Side-chain edits in an antibody Fv modelled against a DUF2147 protein

The target is a DUF2147 domain-containing protein from Bacteroidota, possibly a single domain of it.

Target sequence, whose residues carry no prefix: MKKIALTLLMAAMCSFYVTAQSSITGIWNTEDDNTDIEIYQDNDVLMGKVHSSDNEKVKLGSLILKDLKESDEVYKGKIYATKRKEWYDVEITPKGDKLDLKIDAGLVSKSLTWNKVNK

Starting Fv, with heavy (H:) and light (L:) chains each numbered sequentially: VH: QVQLVQSGAEVKKPGASVKVSCKASGYTFTEYYIHWVRQAPGQGLEWMGTINPKTGIKNYAQKFQGRVSMTRDTSTSTVYMELSSLRYEDTAVYYCARTTVRWLGSLYLDFTLYLEYWGQGTLVTVSS VL: QSVLTQPASVSGSPGQSITISCTGTSSDVGSGYPVSWYQQHPGKAPKLMIYEVSKRPSGVSSRFSGSKSGNTASLTISGLQAEDEADYYCFSLLNERSAVFGGGTKLTVL

Computed backbone of the complex, before any changes:
Amino acid sequence: MKKIALTLLMAAMCSFYVTAQSSITGIWNTEDDNTDIEIYQDNDVLMGKVHSSDNEKVKLGSLILKDLKESDEVYKGKIYATKRKEWYDVEITPKGDKLDLKIDAGLVSKSLTWNKVNK
Amino acid sequence: QVQLVQSGAEVKKPGASVKVSCKASGYTFTEYYIHWVRQAPGQGLEWMGTINPKTGIKNYAQKFQGRVSMTRDTSTSTVYMELSSLRYEDTAVYYCARTTVRWLGSLYLDFTLYLEYWGQGTLVTVSS
Amino acid sequence: QSVLTQPASVSGSPGQSITISCTGTSSDVGSGYPVSWYQQHPGKAPKLMIYEVSKRPSGVSSRFSGSKSGNTASLTISGLQAEDEADYYCFSLLNERSAVFGGGTKLTVL
């Protein structure tokens, strides 16, 4: 009886812990140059780095997303504009196997869609 | 057709504030930034700043930091530019202009923009 | 911040070609921020004539052309006509959060 109750409590805690895990971690395709970005946990924030690219000039492991924090299932942080060498504000909304990104670059804004890579 | 219709001319005293409106029509108001540009009599065009109508986020030219406030009302598709602590040299025609942006096809978030549509202008006269 | 430098005035006769320069720096015009050009008649709002260095909007005469070399953008008007008499401004970003107009050029058609 006590062993069964403890097992059920641990299973419930694990289920709650799993459902609280971020929905945007993983590998995402950006379409441009067939570049994939890995979003991963780094302490209390999410980060994003180049995982792979068809562009030889793109450095693997380069930081592209930083300091992403969730509020109401929207992730807010920074995205790197490599040509301009600037960090823009980004808002990421997960939509199943897609991410909708809204980027604020000051005088302009852009919306992008990244697709989940299941490998 | 895209239209930007501005509020009428104003006469103000030094030290006062002025608020100019720019009502947009013919497109989705929240999809395009609105810029403000002024022109003193006999002078060139001077960029003042811009507002994102979707978010309300602004970028002001350094010269106007602390004196300019740009706002919008999405329910009326209208942007506002307020200039405070008016001086004689603030006498100018004030234009709103809608941006058009083209992203230069790169992961690296490069872009170009230009001011495609303009309001008719609003004369603000600062005199004692 | 950079200042986009234009000649204060240029002049030409009907049928001639003229060129208006817009010189910036390696951090704006030279860094790949595309230049746009605006025509302004007295008492009127500016009108977009050239965007992305060399592209014309619909309804703009092919007599207007644009180019760039290094830190200098150029507007060329061929076959000058009386109605081309106006002020002309170049425009560029300084960075992702600010923009600037050139000082303007008065074109006189003699």
């Amino acid at each position: 009886m006590k062993k069964i109750a403890l097992t059920l409590l641990m299973a419930a805690m694990c289920s709650f812990y799993v459902t609280a895990q971020s929905s945007i971690t993983g590998i995402w395709n950006t379409e441009d140059d067939n570049t994939d970005i890995e979003i991963y946990q780094d302490n209390d924030v999410l980060m994003g780095k180049v995982h792979s690219s068809d562009n030889e000039k793109v450095k693997l492991g380069s930081l592209i997303l930083k300091d992403l924090k969730e509020s109401d299932e929207v992730y807010k942080g920074k995205i790197y504009a490599t040509k301009r060498k600037e960090w823009y504000d980004v808002e990421i909304t997960p939509k199943g196997d897609k991410l909708d990104l809204k980027i604020d670059a000051g005088l302009v804004s852009k919306s992008l869609t990244w697709n989940k890579v299941n490998k | 057709q895209v239209q930007l219709v501005q509020s009428g001319a104003e006469v103000k005293k030094p030290g006062a504030s002025v608020k100019v409106s720019c009502k947009a029509s013919g497109y989705t108001f929240t999809e395009y930034y609105i810029h403000w540009v002024r022109q003193a009599p006999g002078q060139g065009l001077e960029w003042m700043g811009t507002i994102n109508p979707k978010t309300g986020i602004k970028n002001y030219a350094q010269k106007f930091q602390g004196r300019v406030s740009m706002t919008r009302d999405t329910s009326t598709s209208t942007v506002y530019m307020e200039l405070s602590s008016l001086r004689y040299e603030d006498t100018a025609v004030y234009y709103c202009a809608r941006t058009t942006v083209r992203w230069l096809g790169s992961l690296y978030l490069d872009f170009t923009l230009y001011l495609e549509y303009w309001g008719q202008g609003t004369l603000v006269t600062v005199s004692s | 911040q950079s200042v986009l430098t234009q000649p204060a005035s240029v002049s030409g006769s009907p049928g001639q070609s003229i060129t208006i320069s817009c010189t910036g720096t390696s951090s704006d015009v030279g860094s790949g921020y595309p230049v746009s050009w605006y025509q302004q008649h007295p008492g009127k709002a500016p009108k977009l004539m050239i965007y992305e260095v060399s592209k014309r909007p619909s309804g703009v005469s092919s007599r207007f052309s644009g180019s760039k070399s290094g830190n200098t953008a150029s507007l060329t008007i061929s076959g000058l006509q009386a109605e081309d008499e106006a002020d002309y401004y170049c425009f560029s970003l300084l960075n992702e959060r600010s923009a600037v107009f050139g000082g303007g050029t008065k074109l006189t058609v003699l």

All structures and outcomes here come from a structure prediction model, and none has been tested experimentally.

The first mutant carries H:L107D in CDR-H3 and is far less likely to bind, by the model, than the starting design. The leucine rests against the target's D32 and T35, and its backbone hydrogen bonds to D32. With aspartate, no reliable pose is found. Losing nonpolar surface while placing a negative charge beside D32 is a plausible cause, and the starting design remains the incumbent.

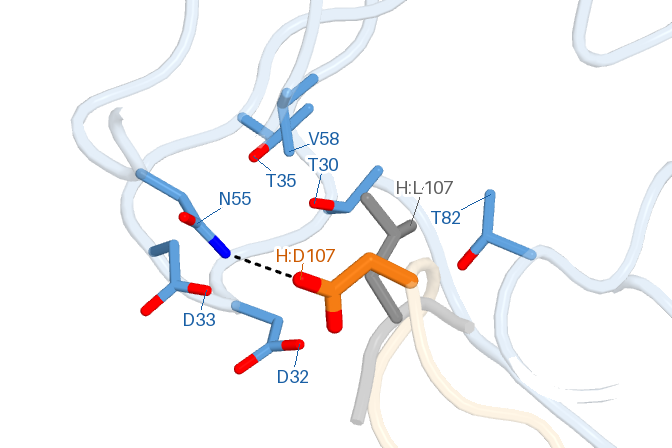
H:L107D near D32 and T35, with the old side chain in gray, the new one in orange and target residues in blue. These views use one predicted model apiece and draw its polar contacts as dashes; a bond that most other predictions lack is treated as absent in the text.

Pairing H:F111Y in CDR-H3 with L:Y33R in CDR-L1 makes the modelled interaction stronger. The phenylalanine touches V108; the tyrosine keeps that contact, also lies against R84 and hydrogen bonds to it through its backbone. In the light chain, a ring packed on R84 gives way to a like charge near it, and elsewhere H:Y33 loses its hydrogen bond to the G106 backbone. The new tyrosine looks the more helpful change, but neither edit is tested alone. Both pass into the new incumbent.

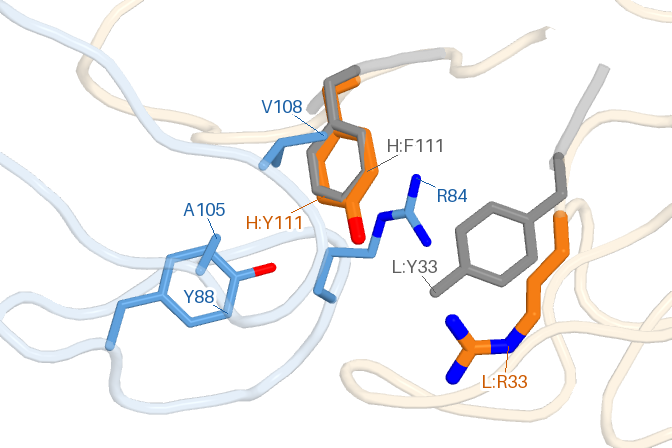
H:F111Y and L:Y33R with target residues R84, Y88 and V108.

With H:L113T in CDR-H3 and L:A99R in CDR-L3, the next mutant underperforms badly in silico. H:L113 covers the target's L107 and V108, while L:A99 only grazes L107. The mutant cannot be placed with confidence. Threonine may offer too little nonpolar surface to this hydrophobic loop, or arginine may crowd it, and both edits are discarded.

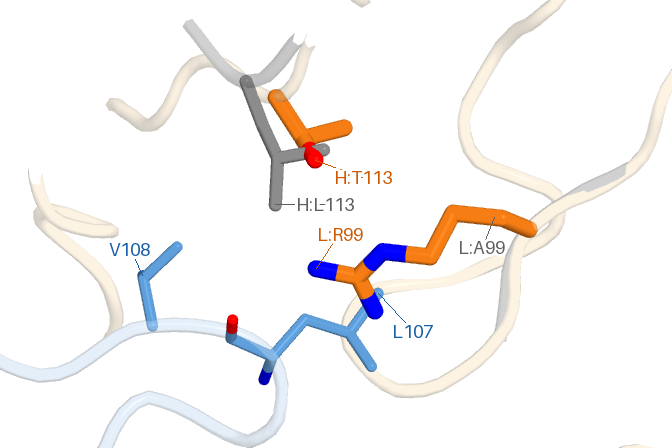
H:L113T and L:A99R laid onto the incumbent's pose, beside L107 and V108.

The modelled interaction gets weaker when H:Y33R in CDR-H1 is combined with H:T50N in CDR-H2. The incumbent's tyrosine lies along L107, V108 and S109 and hydrogen bonds to the V108 backbone. Arginine bonds instead to the backbones of G106 and L107, still contacting L107 and V108 but no longer S109. Asparagine scarcely reaches L107, against which the threonine packs. The new hydrogen bonds apparently fail to repay the lost packing, so the incumbent stands.

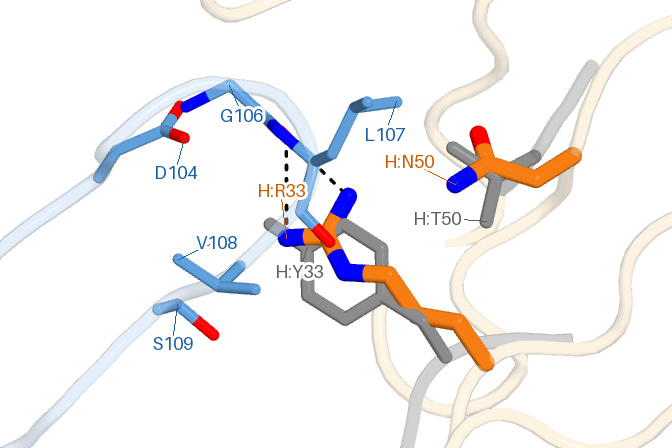
H:Y33R and H:T50N beside G106, L107, V108 and S109.

Two CDR-H3 edits, H:L109I and H:Y111F, together make binding much less likely in the model. H:L109 sits on a hydrophobic patch formed by the strand residues I79, A81, Y88 and I103, and H:Y111 contacts R84 and V108. No dependable pose remains. Because the starting design accommodates phenylalanine at H:111, suspicion falls more on the isoleucine, whose branch near the backbone may fit the patch poorly, though the pair does not establish this.

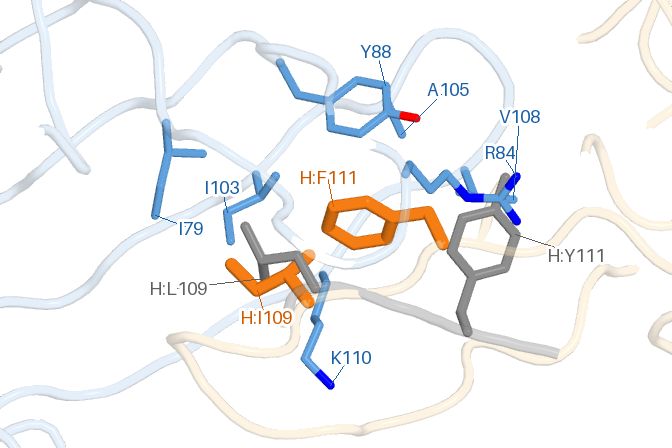
H:L109I and H:Y111F among I79, R84, Y88, I103 and V108.

Made alone, H:Y111N falls far below the incumbent in silico and leaves the complex without a credible pose. Asparagine could in principle keep the backbone hydrogen bond to R84, but it lacks the ring that lies against R84 and V108. Since both phenylalanine and tyrosine support an interface, this position seems to need a broad aromatic surface.

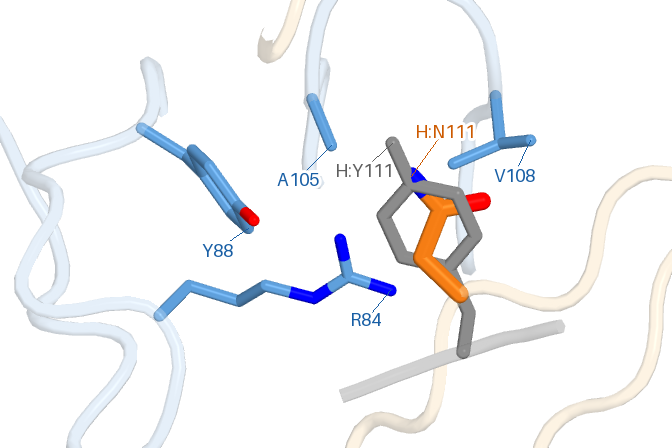
H:Y111N laid onto the incumbent's pose, near R84 and V108.

A mutant bearing H:W103D in CDR-H3 and L:A99Y in CDR-L3 has a much weaker modelled interaction. The tryptophan spans V108, S109 and K110, whereas the alanine lies at the fringe of L107. Aspartate might be expected to pair with K110, yet no convincing pose emerges. Removal of the large indole could be responsible, as could extra bulk at L:99, and neither edit is retained.

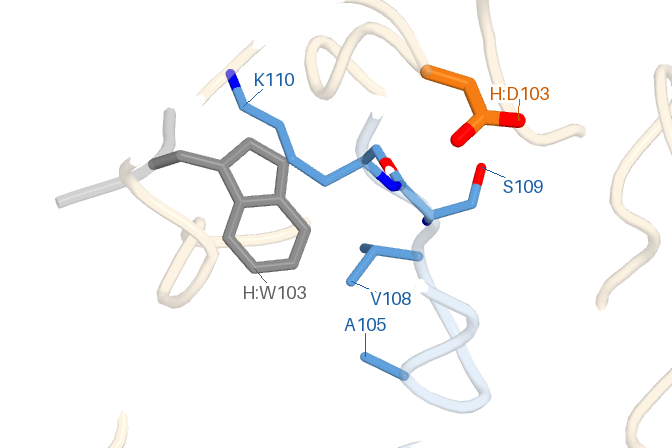
H:W103D laid onto the incumbent's pose, beside V108, S109 and K110.

The CDR-L3 edit L:S98H leaves the predicted likelihood of binding essentially unchanged. Histidine, like serine, only brushes the target's L107, although nearby L:L93 now packs against that residue. The position appears peripheral enough to accept a larger side chain without profiting from it, and the incumbent keeps its serine.

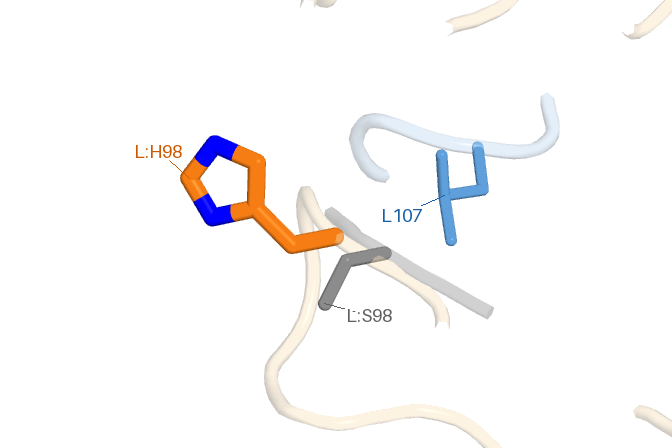
L:S98H next to the target's L107.

Combining H:N59S in CDR-H2 with H:L109I gives a mutant that is far less likely to bind, by the model. The asparagine hydrogen bonds to the G106 backbone, which the shorter serine may not reach, and the leucine's fit against I79, A81, Y88 and I103 is again altered. The pose becomes uncertain. Both mutants containing H:I109 behave this way, which suggests that leucine's shape matters, but each carries a second edit.

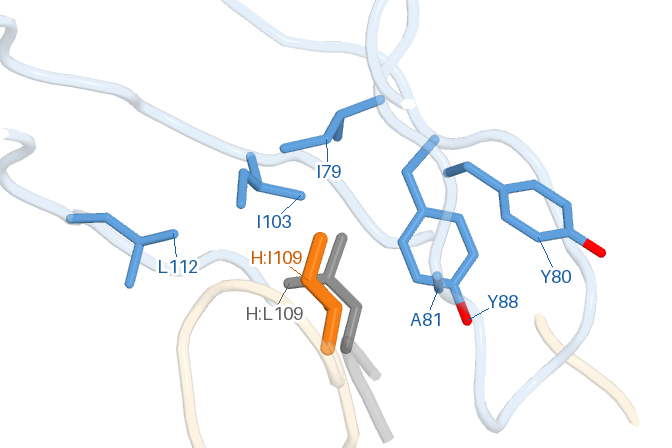
H:L109I against I79, A81, Y88 and I103.

The CDR-H3 pair H:Y108P and H:D110L sharply weakens the modelled interaction. In the incumbent, the tyrosine hydrogen bonds to N55, and the aspartate lies against K83 and forms salt bridges with K83 and R84. Neither replacement can supply those polar interactions, and proline also restricts the backbone. Any of these changes might explain why the model settles on no clear pose.

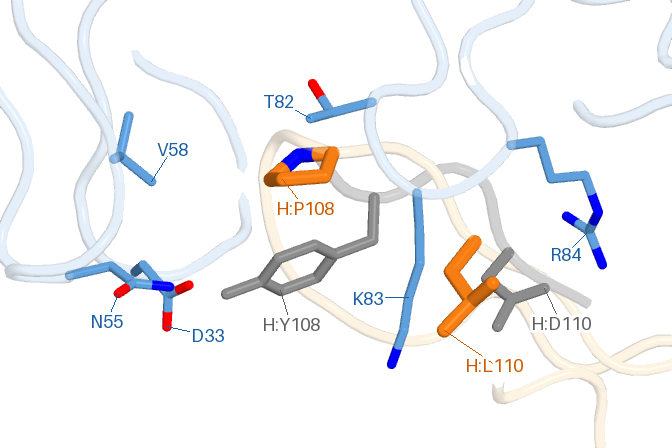
H:Y108P and H:D110L near N55, K83 and R84.

Next come H:G105H and H:Y111V, both in CDR-H3, and the mutant underperforms by a wide margin in silico, with no trustworthy placement. The glycine makes only glancing contact with D32, but may give the loop flexibility that histidine cannot. Valine removes the ring from R84 and V108. The result agrees with an aromatic preference at H:111 without isolating it.

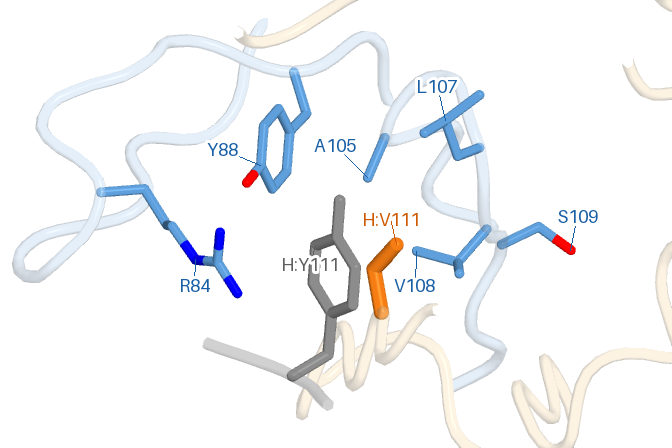
H:Y111V laid onto the incumbent's pose, near R84 and V108.

Binding becomes far less likely, by the model, with the adjacent edits H:Y108Q and H:L109R. They replace the tyrosine that bonds to N55 and the leucine seated on I79, A81, Y88 and I103, and the pose is no longer well defined. Glutamine can hydrogen bond but may not match tyrosine's reach, while arginine brings a charge to a nonpolar patch close to the already positive K83 and R84.

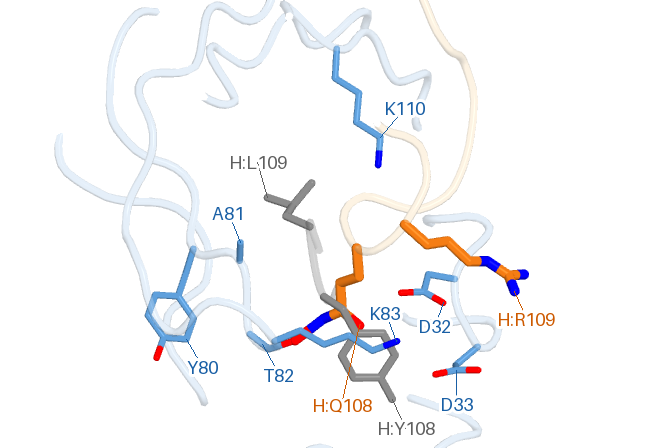
H:Y108Q and H:L109R with D32, D33, A81, T82 and K83.

H:L109N by itself also makes the modelled interaction much weaker. Asparagine is close to leucine in size and branches at the same carbon, yet it yields no reliable pose. Its amide would probably shed water without finding good partners among I79, A81, Y88 and I103. This single edit is the clearest evidence that H:109 needs a hydrophobic side chain.

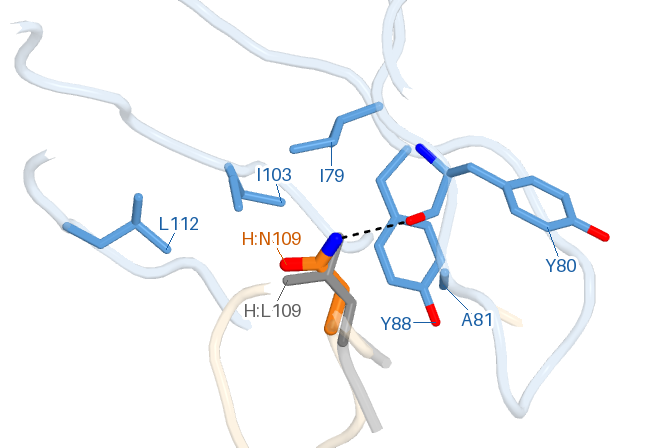
H:L109N facing I79, A81, Y88 and I103.

The mutant with H:V101M and H:L107N, both in CDR-H3, greatly underperforms the incumbent in silico and cannot be positioned confidently. The valine contacts V108, where a longer methionine may not fit. The leucine lies against D32 and T35, with backbone hydrogen bonds to D32 and T82. Asparagine is uncharged, so if it is responsible, lost nonpolar surface may matter at H:107 even without repulsion from D32.

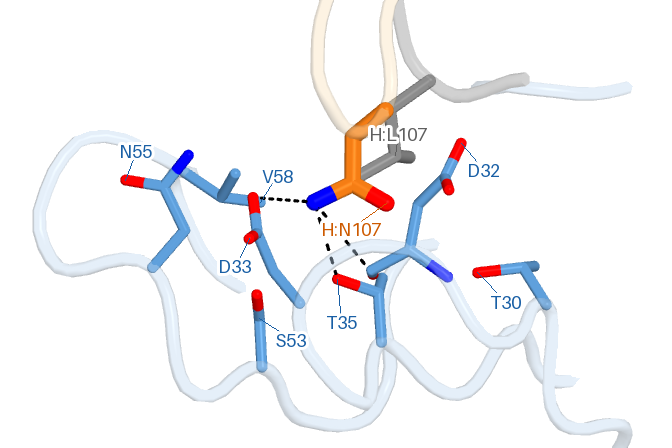
H:L107N near T30, D32, T35 and V58.

With H:L107F, the design is more likely to bind, by the model. The ring keeps leucine's contacts with D32 and T35 and extends to T30, I37, V50, V58, I64 and T82. The backbone hydrogen bond to D32 persists, while that to T82 goes. The neighbours adjust too: H:S106 exchanges a bond to D32 for bonds to T30 and W114, H:Y108 gains a backbone bond to D32, and H:L109 leaves Y88. Phenylalanine seems to fill a largely hydrophobic pocket that leucine only enters, which also fits the results with aspartate and asparagine. This mutant becomes the incumbent.

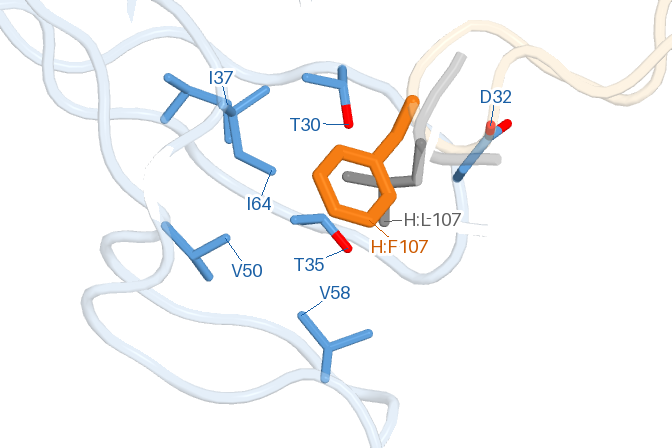
H:L107F among T30, D32, T35, I37, V50, V58 and I64.

H:K54I in CDR-H2 and H:S106N in CDR-H3 together perform on a par with the incumbent in silico. Neither lysine nor isoleucine at H:54 makes lasting contact with the target. At H:106, asparagine trades serine's hydrogen bond to the T30 backbone for one to E31, preserving the backbone bonds to D32 and W114 and the contact with L112. The exchange looks roughly even, and the edits are not carried forward.

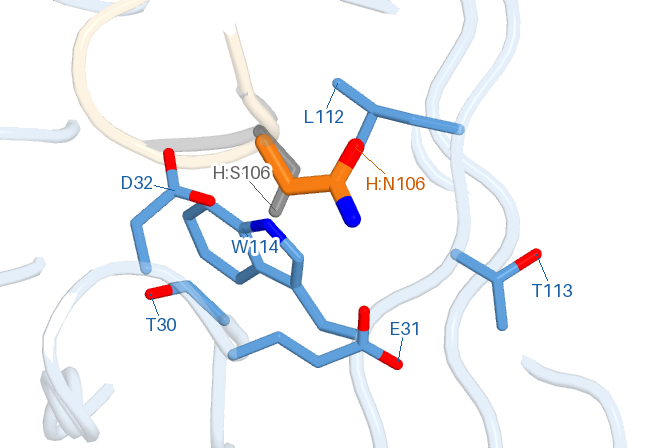
H:S106N near T30, E31, D32, L112 and W114.

The combination of H:S106D with L:L93Q in CDR-L3 outperforms the incumbent in silico. Aspartate forms a salt bridge with K110 and keeps the backbone bond to D32 and the L112 contact, although it loses the bonds to T30 and W114 and lies near the like-charged E31. Where L:L93 hardly meets the target's L107, glutamine packs against it and hydrogen bonds to R84. Elsewhere, H:Y33 gains hydrogen bonds to D104 and the G106 backbone and packs on G106, while H:N59 loses its packing on L107. Either new polar pairing could contribute, and both edits are kept.

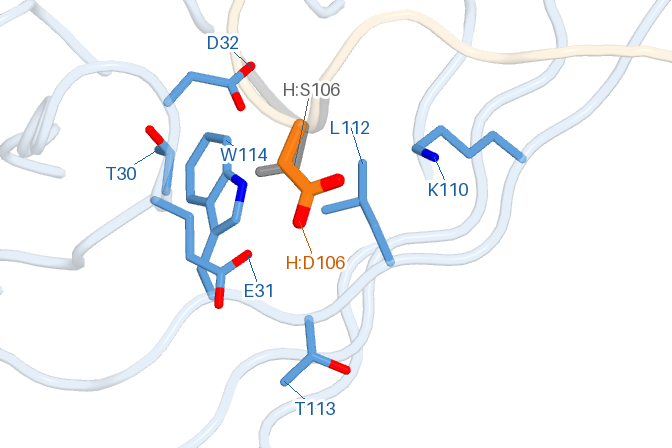
H:S106D near E31, D32, K110 and L112.

This mutant is the best design overall, carrying H:S106D, H:L107F, H:F111Y, L:Y33R and L:L93Q. The model places it confidently and rates it far more likely to bind than the starting design.

Final sequence: VH: QVQLVQSGAEVKKPGASVKVSCKASGYTFTEYYIHWVRQAPGQGLEWMGTINPKTGIKNYAQKFQGRVSMTRDTSTSTVYMELSSLRYEDTAVYYCARTTVRWLGDFYLDYTLYLEYWGQGTLVTVSS VL: QSVLTQPASVSGSPGQSITISCTGTSSDVGSGRPVSWYQQHPGKAPKLMIYEVSKRPSGVSSRFSGSKSGNTASLTISGLQAEDEADYYCFSQLNERSAVFGGGTKLTVL

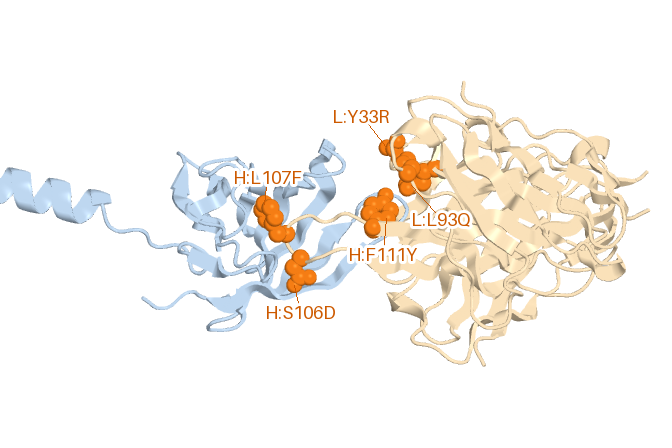
The final complex, with the target in pale blue, the binder in pale orange and side chains that differ from the start as orange spheres.

For this target, the predictions favor a CDR-H3 with hydrophobic anchors: phenylalanine at H:107 in the pocket lined by I37, V50, V58 and I64, leucine at H:109 on I79, A81 and I103, and an aromatic ring at H:111 against R84 and V108. These preferences each have support from a single edit. Paired edits suggest keeping the residues around the target's G106 to K110 segment, namely H:Y33, H:V101, H:W103 and H:L113 for packing and H:N59 for its hydrogen bond.

Around these anchors, the favored design places polar groups beside specific partners: aspartate at H:106 by K110, tyrosine at H:108 by D33 and N55, and aspartate at H:110 and glutamine at L:93 by R84. Their individual contributions remain unresolved, while H:54 and L:98 appear tolerant. The predictions argue most clearly against small polar or charged residues at the hydrophobic anchors, and more tentatively against isoleucine at H:109, proline at H:108 and bulky side chains at L:99.